# Designing a nanobody against a PD(D/E)XK endonuclease domain

The target is a PD(D/E)XK endonuclease domain-containing protein from Acidobacteriota: MNELAMKIKHAKRRGEWAELRFMAAAAEQGLAVTKPWGEVEHYDFVVEHRAHFVRVQVKSTGFKDRGGYSCSVRGSQGAYVGDPFDFVVVYVVPEDVWFIIPEEIVRGRRSVALYPHLKKSKYRRYLGAWELLRASV

The starting nanobody is: QVQLVESGGGLVQAGGTLKLSCAASGSLSSFFSVAWYRQAPGKQRELVASIFSRGFAIYADSVKGRFTISKDNAENTLYLRMNSLKPEDTAVYYCKARLNGRFYSERYWGQGTQVTVSS

A model of the two together, with the target as the first chain:
């Protein structure tokens, strides 16, 4: 139940809360999480598994429109050569679920529409796709 | 150092099939992901398909259901089988690899192979 999170009106506090939720969820998945020093990077965390390191940007959404949840995934189009992060991870607050989405899939888009309850939607395969953050065996 | 060499490109009629190969100098089992990208004239390079650790594969919307990415660890080769080819699939196709335990600076690209689909 995430009703308390939906009451967080300050954007900075809501973002900080989503990051805390990510750290807890990643720990449950056996992933280590490191936050970069400073605020000049375009990612929120480095996620580590078996010495494999990936950079993730954390987003959250609670706004439901036309059966789905819209989440901004804005990046600097054309200005970032070399991929500013590896994944965007989106927390859908009312549903308490995560979408793990490769940067290449969202590159160039302003937003994504997420449908956690639809079996056939554009981003469905990224729902709970924590395996994308793990190293090969 | 990792070297990637693409092959299998060529001219094909619309509706036809091609199979691209990417030979890698390193073991494919040591890569986090391997992928195919393409670049059409006047356009930016775009993802076609990627295969991640443990076999998870992703595809661009424009190729879903027509293209299949696969790898053969014994042959150290990444494949892209392209069925039902369309003129808009015309591009230079590039192989890309990312190593385990490395940041994005450890990404390697092949030289590319031309695919031309005539109508």
């Amino acid at each position: 139940m995430n009703e308390l999170a939906m009451k967080i009106k300050h954007a900075k506090r809501r973002g900080e809360w989503a990051e805390l939720r990510f750290m807890a969820a990643a720990a449950e998945q056996g992933l280590a999480v490191t936050k970069p020093w400073g605020e000049v990077e375009h990612y929120d965390f480095v996620v580590e598994h078996r010495a494999h390191f990936v950079r993730v940007q954390v987003k959250s959404t609670g706004f439901k429109d036309r059966g789905g949840y819209s989440c901004s995934v804005r990046g600097s189009q054309g200005a970032y050569v070399g991929d500013p992060f590896d994944f965007v991870v989106v927390y859908v607050v009312p549903e308490d679920v995560w979408f793990i989405i490769p940067e290449e899939i969202v590159r160039g888009r302003r937003s994504v529409a997420l449908y956690p309850h639809l079996k056939k939607s554009k981003y469905r395969r990224y729902l709970g796709a924590w395996e994308l953050l793990r190293a090969s065996v | 150092q990792v070297q990637l060499v693409e092959s299998g490109g060529g001219l094909v009629q619309a509706g036809g099939t091609l199979k691209l190969s990417c030979a890698a100098s390193g073991s494919l089992s040591s890569f986090f992901s391997v992928a195919w990208y393409r670049q059409a004239p006047g356009k930016q390079r775009e993802l076609v398909a990627s295969i991640f650790s443990r076999g998870f594969a992703i595809y661009a919307d424009s190729v879903k259901g027509r293209f299949t990415i696969s790898k053969d660890n014994a042959e150290n080769t990444l494949y892209l089988r392209m069925n039902s080819l369309k003129p808009e699939d015309t591009a230079v196709y590039y192989c890309k690899a990312r190593l385990n335990g490395r940041f994005y600076s450890e990404r390697y690209w092949g030289q590319g192979t031309q695919v031309t689909v005539s109508s």

Every structure and binding effect here is computed, a plausible estimate rather than a measurement. Numbering runs sequentially along each chain, not by an antibody scheme, and all mutations are in the binder.

The starting design leans on its CDR2 loop. Binder Phe52, Phe56 and Ile58 cover a largely hydrophobic target surface including Phe87, Pro102, Ile105 and Leu132, while binder Arg54 pairs with target Glu131. From CDR1, Phe32 rests against target His52, Val54 and Phe87. In CDR3, Arg98 and Arg107 form salt bridges with target Asp86 and Asp83, respectively. Framework residues Leu47 and Asp61 meet target Glu104 and Lys122. This design is the first running best, and each variant is built on whichever design holds that place.

1. The variant p.Phe32Tyr/p.Phe52Asp/p.Ala57Val is predicted to weaken binding. Both original phenylalanines touch target Phe87, and a charged aspartate would plausibly be costly to bury there. The variant cannot be placed reliably, however, so its contacts are unknown.

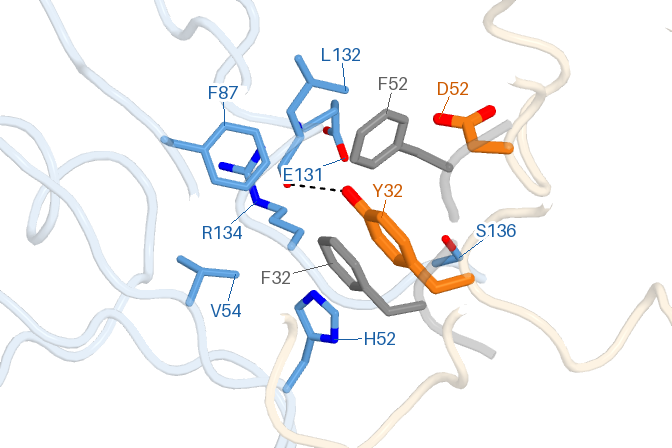
Mutations p.Phe32Tyr/p.Phe52Asp near target His52, Phe87 and Leu132, with old side chains gray, new ones orange and target residues blue. Dashes in these pictures mark polar contacts in a single prediction; only those that persist from model to model count as bonds in the text.

2. With p.Phe56Ser/p.Asn100Gly, binding is predicted to weaken greatly. Binder Phe56 lies against target Arg125 and Leu132, whereas binder Asn100 only grazes target His52. No dependable pose emerges, but serine presumably cannot cover the ring's footprint, and glycine may loosen CDR3.

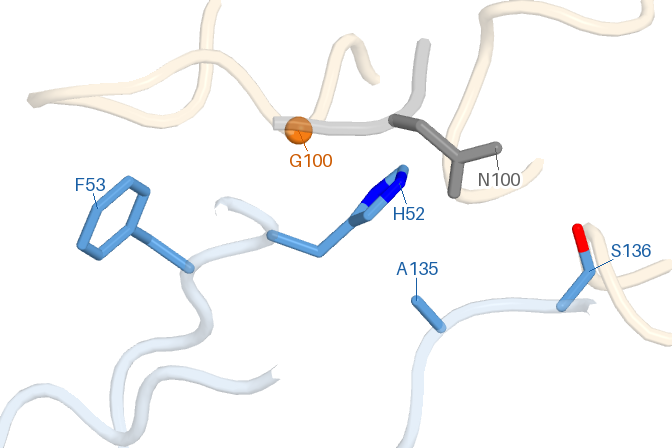
Mutation p.Asn100Gly beside target His52 and Phe53.

3. The pair p.Ser53Lys/p.Phe103Ile is predicted to weaken binding sharply. Binder Ser53 hydrogen-bonds to the backbone of target Arg134, while binder Phe103 has no stable partner. The new pose is uncertain, and the old contacts do not reveal which change is responsible.

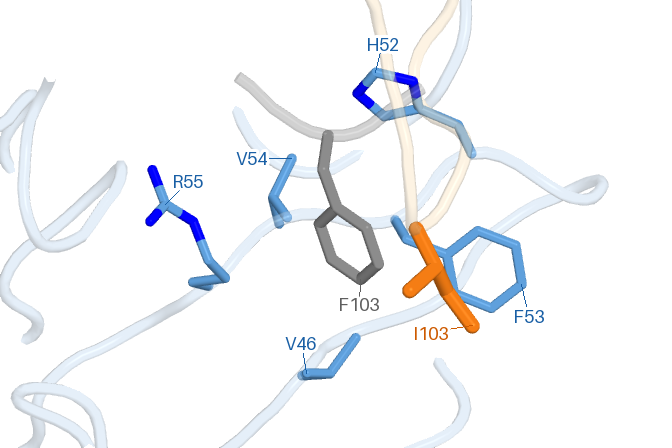
Mutation p.Phe103Ile, overlaid on the earlier pose, near target Phe53 and Arg55.

4. Introducing p.Ala57Tyr/p.Phe103Trp leaves predicted binding about the same, so the starting design stays. Binder position 57 bonds to target Arg125 through its backbone, which tyrosine preserves, and binder Trp103 finds no lasting contact. Binder Asn100 and Tyr104 gain contacts with target His52 and Phe53, perhaps offsetting binder Phe56 parting from target Arg125.

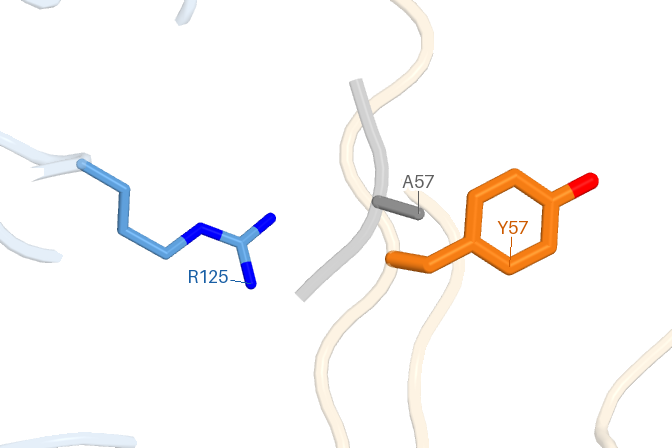
Mutation p.Ala57Tyr with target Arg125.

5. The mutations p.Arg54Lys/p.Asn100Tyr are predicted to weaken binding. Besides its salt bridge, binder Arg54 hydrogen-bonds to the backbone of target Ala135. Lysine keeps the charge but lacks arginine's broad, branched hydrogen-bonding group. With no trustworthy pose, crowding by the new tyrosine is also a possible cause.

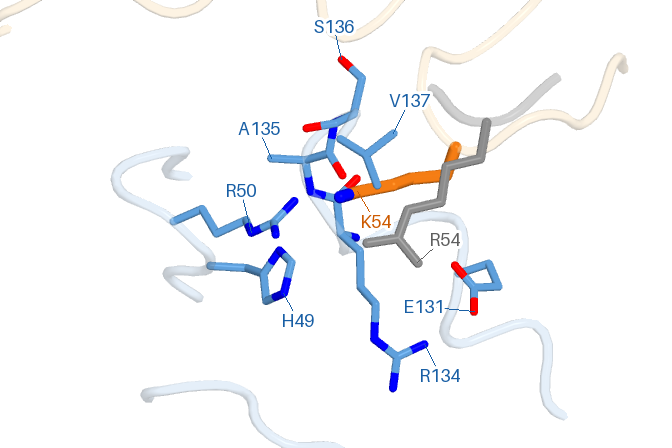
Mutation p.Arg54Lys, overlaid on the earlier pose, near target Glu131, Arg134 and Ala135.

6. The variant p.Ser53Arg/p.Tyr104Gly/p.Arg107Val is predicted to strengthen binding and becomes the running best. Binder Val107 still touches target Asp83, giving up the salt bridge but removing a positive charge near target Arg55, which may be a net gain. Binder Arg53 abandons serine's contacts and brushes target His52, while binder position 104 remains unengaged. Elsewhere, binder Tyr37, Ser50 and Arg54 gain hydrogen bonds to target Arg107, Glu104 and the Glu131 backbone, respectively. No single mutation can be credited.

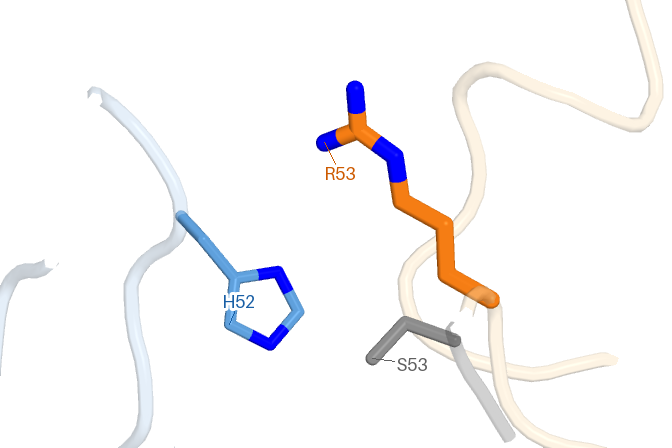
Mutation p.Ser53Arg beside target His52, with the old binder overlaid on the new pose.

7. For p.Ser50Thr/p.Tyr59Arg/p.Lys96Thr, the prediction is much weaker binding. Replacing binder Lys96 removes the charge that pairs with target Asp83, and a branched residue at binder position 50 could disturb the bond to target Glu104. Binder Tyr59 only skims target Ile105. The variant has no reliable pose to settle the cause.

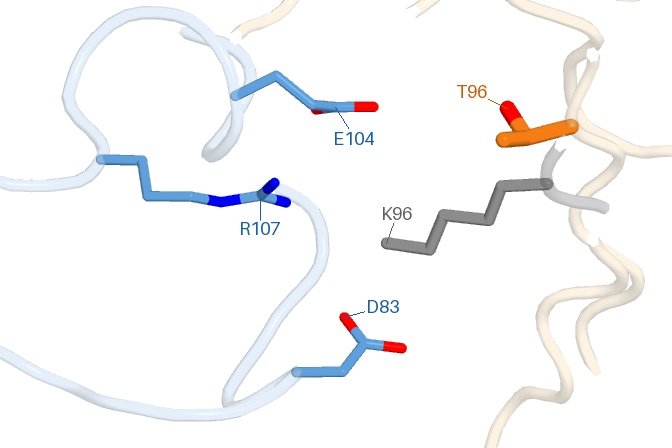
Mutation p.Lys96Thr among target Asp83, Glu104 and Arg107.

8. Combining p.Ser50Gly/p.Arg54Lys is predicted to weaken binding greatly. Glycine has no hydroxyl to offer target Glu104, and lysine may not reproduce arginine's network around target Glu131 and Ala135. The pose is unresolved. Both variants carrying this lysine fare poorly, though neither tests it alone.

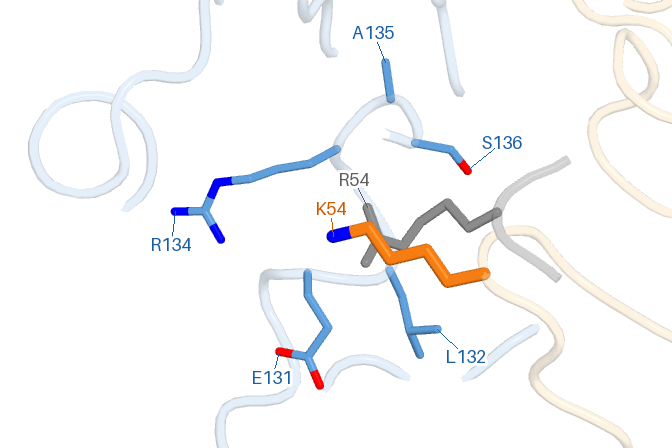
Mutation p.Arg54Lys with target Glu131, Ala135 and Ser136.

9. With p.Asn100Phe/p.Ser105Trp, predicted binding weakens substantially. In the running best, Asn100 hydrogen-bonds to target Asp86 and the target Phe53 backbone, and binder Ser105 lightly meets target Arg55. Phenylalanine's side chain cannot form such bonds, and tryptophan may be too bulky, although the new placement is uncertain.

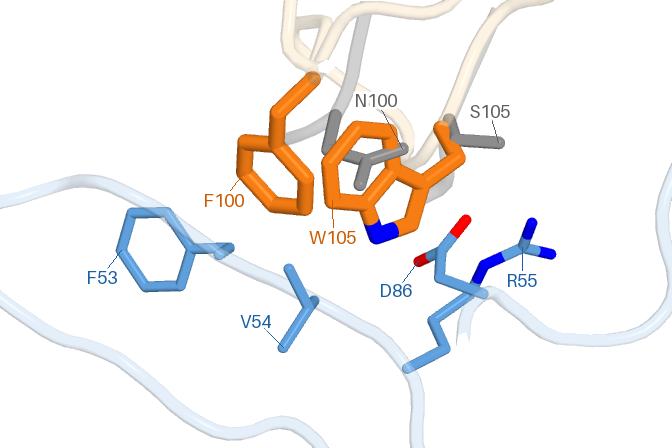
Mutations p.Asn100Phe/p.Ser105Trp near target Phe53, Arg55 and Asp86.

10. The pair p.Lys96Asp/p.Arg102Ile is predicted to weaken binding severely. Binder Lys96 and Arg102 form salt bridges with target Asp83 and Glu48. One charge is now reversed and the other erased, which probably suits this acidic surface badly. No credible pose results.

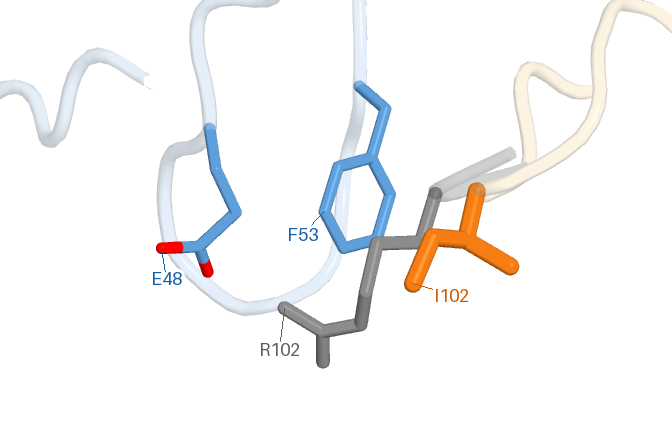
Mutation p.Arg102Ile beside target Glu48 and Phe53.

11. The variant p.Phe32Ile/p.Phe52Tyr is predicted to leave binding essentially unchanged and is not kept. Binder Ile32 retains only target Val54 from the ring's wider footprint. Binder Tyr52 keeps target Phe87 and Pro102, reaches target Leu132 and hydrogen-bonds to target Glu104. Gains and losses, here and at neighboring residues, may cancel.

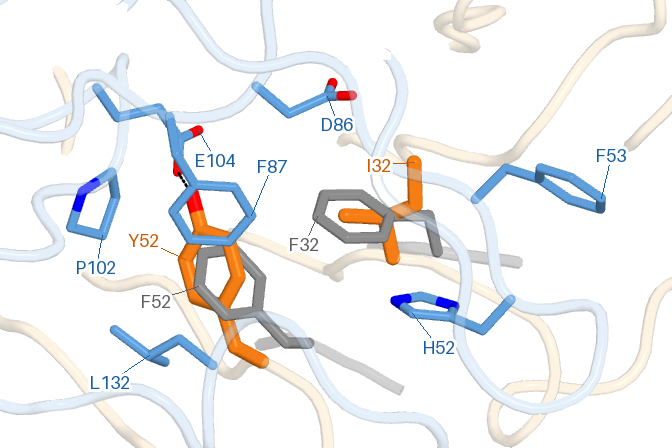
Mutations p.Phe32Ile/p.Phe52Tyr among target Phe87, Pro102, Glu104 and Leu132.

12. Introducing p.Ser50Glu/p.Phe56Ile is predicted to weaken binding. Binder Glu50 trades the hydrogen bond to target Glu104 for a salt bridge with target Arg107, and binder Ile56 loses the ring's hold on target Arg125, Tyr126 and Leu132. The nanobody shifts, and its Tyr37 loses its hydrogen bonds. The new salt bridge apparently cannot repay these losses.

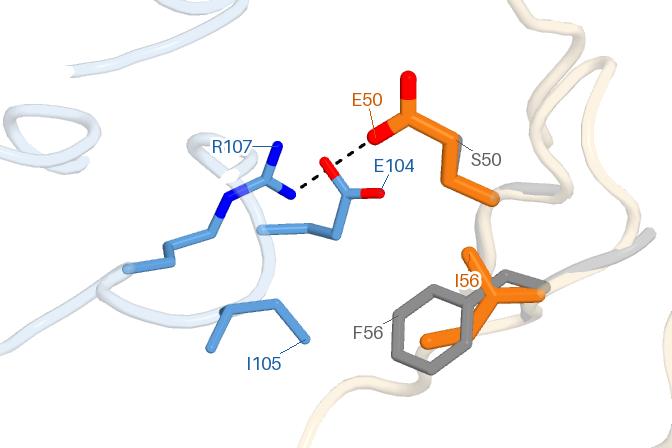
Mutations p.Ser50Glu/p.Phe56Ile near target Glu104, Ile105 and Arg107, with the old binder overlaid on the new pose.

13. With p.Ala57Ile/p.Arg98Lys, binding is predicted to strengthen, and both mutations join the running best. Binder Lys98 keeps the salt bridges to target Asp83 and Asp86 without arginine's closeness to target Arg55 and Arg107, plausibly easing repulsion. The backbones of binder Gly101 and Arg102 now bond to target Arg55. Binder Ile57 retains the backbone bond to target Arg125 and may also contribute.

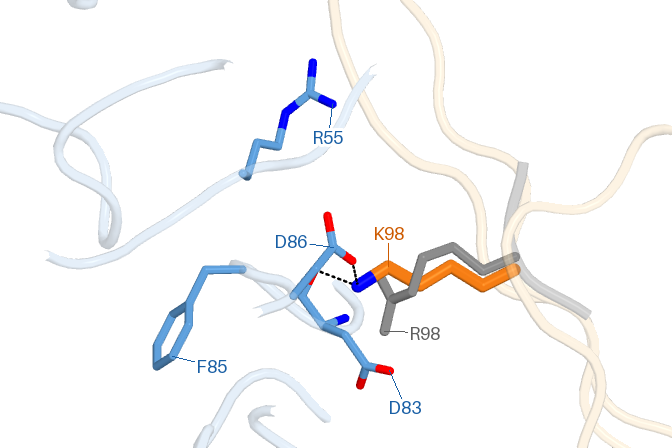
Mutation p.Arg98Lys with target Arg55, Asp83 and Asp86.

14. The mutations p.Gly101Leu/p.Glu106Ile are predicted to strengthen binding and are carried forward. The contacts do not explain why: binder position 101 keeps its backbone bond to target Arg55, and binder position 106 has no consistent partner before or after. A less flexible CDR3 is one possibility.

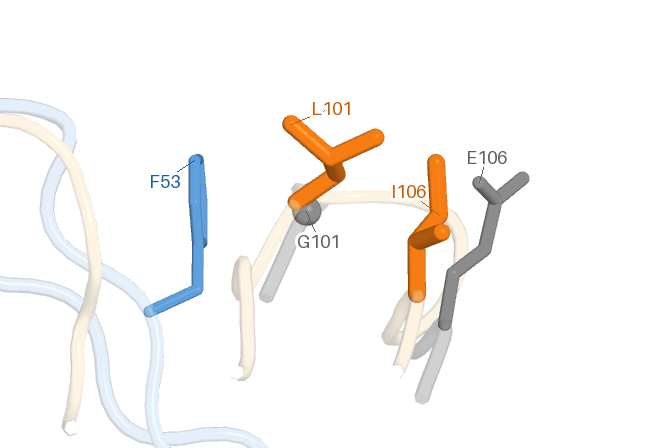
Mutations p.Gly101Leu/p.Glu106Ile with target Phe53.

15. The variant p.Phe32Asn/p.Ile57Leu/p.Ser105Ile is predicted to weaken binding greatly. Binder Asn32 hydrogen-bonds to target His52 and the Phe53 backbone but no longer covers target Val54, Asp86 and Phe87. Binder Leu57 keeps its backbone bond, and binder Ile105 settles against target Arg55. Lost hydrophobic burial is a likely cause, though it is not isolated.

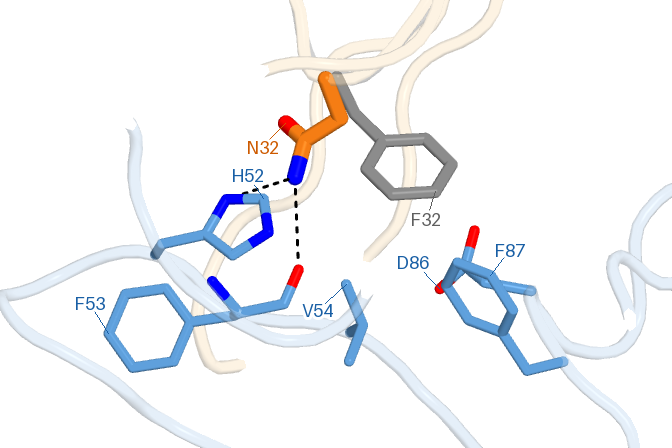
Mutation p.Phe32Asn among target His52, Phe53, Val54 and Phe87.

16. For p.Ala35Ile/p.Ile57Glu, the prediction is far weaker binding. Binder Ile35 presses against target Glu104, which loses its links to binder Tyr37 and Lys96, suggesting that the added bulk disrupts a polar network. Binder Tyr37 also releases target Arg107. Binder Glu57 keeps the backbone bond to target Arg125, though its charge could carry a cost.

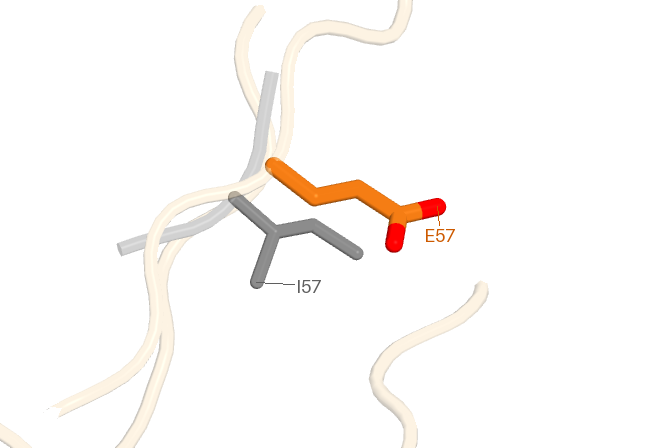
Mutation p.Ile57Glu, with no target residue near enough to draw.

The best design overall is variant 14, which carries p.Ser53Arg/p.Ala57Ile/p.Arg98Lys/p.Gly101Leu/p.Tyr104Gly/p.Glu106Ile/p.Arg107Val. It has a confidently modelled interface and is predicted to bind far more strongly than the start.

Its sequence is: QVQLVESGGGLVQAGGTLKLSCAASGSLSSFFSVAWYRQAPGKQRELVASIFRRGFIIYADSVKGRFTISKDNAENTLYLRMNSLKPEDTAVYYCKAKLNLRFGSIVYWGQGTQVTVSS

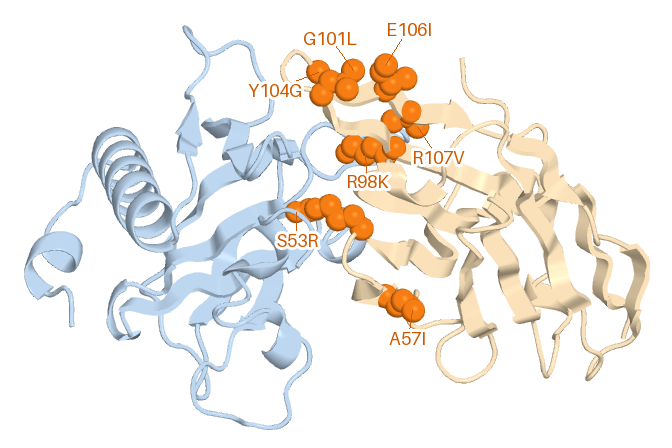
The final complex, with the target pale blue, the binder pale orange and side chains that differ from the start as orange spheres.

Because the mutations come in groups, the lessons for single positions are inferences. The predictions favor a hydrophobic center, with binder Phe32, Phe52, Phe56 and Ile58 covering target Val54, Phe87, Pro102, Ile105 and Leu132. Isoleucine at 32 together with tyrosine at 52 is tolerated, while position 56 appears to prefer its ring.

Around that center, they favor binder Arg54, Lys96, Lys98 and Arg102 facing target Glu131, Asp83, Asp86 and Glu48. Binder Tyr37 and Ser50 supply hydrogen bonds to target Glu104, as binder Asn100 does to target Asp86. Binder positions 57 and 101 engage through their backbones, so contacts say little about their ideal side chains.

The predictions argue against small polar or charged residues in the hydrophobic center, bulk that crowds target Glu104, aromatic replacements for binder Asn100, and positive charges that stray close to target Arg55.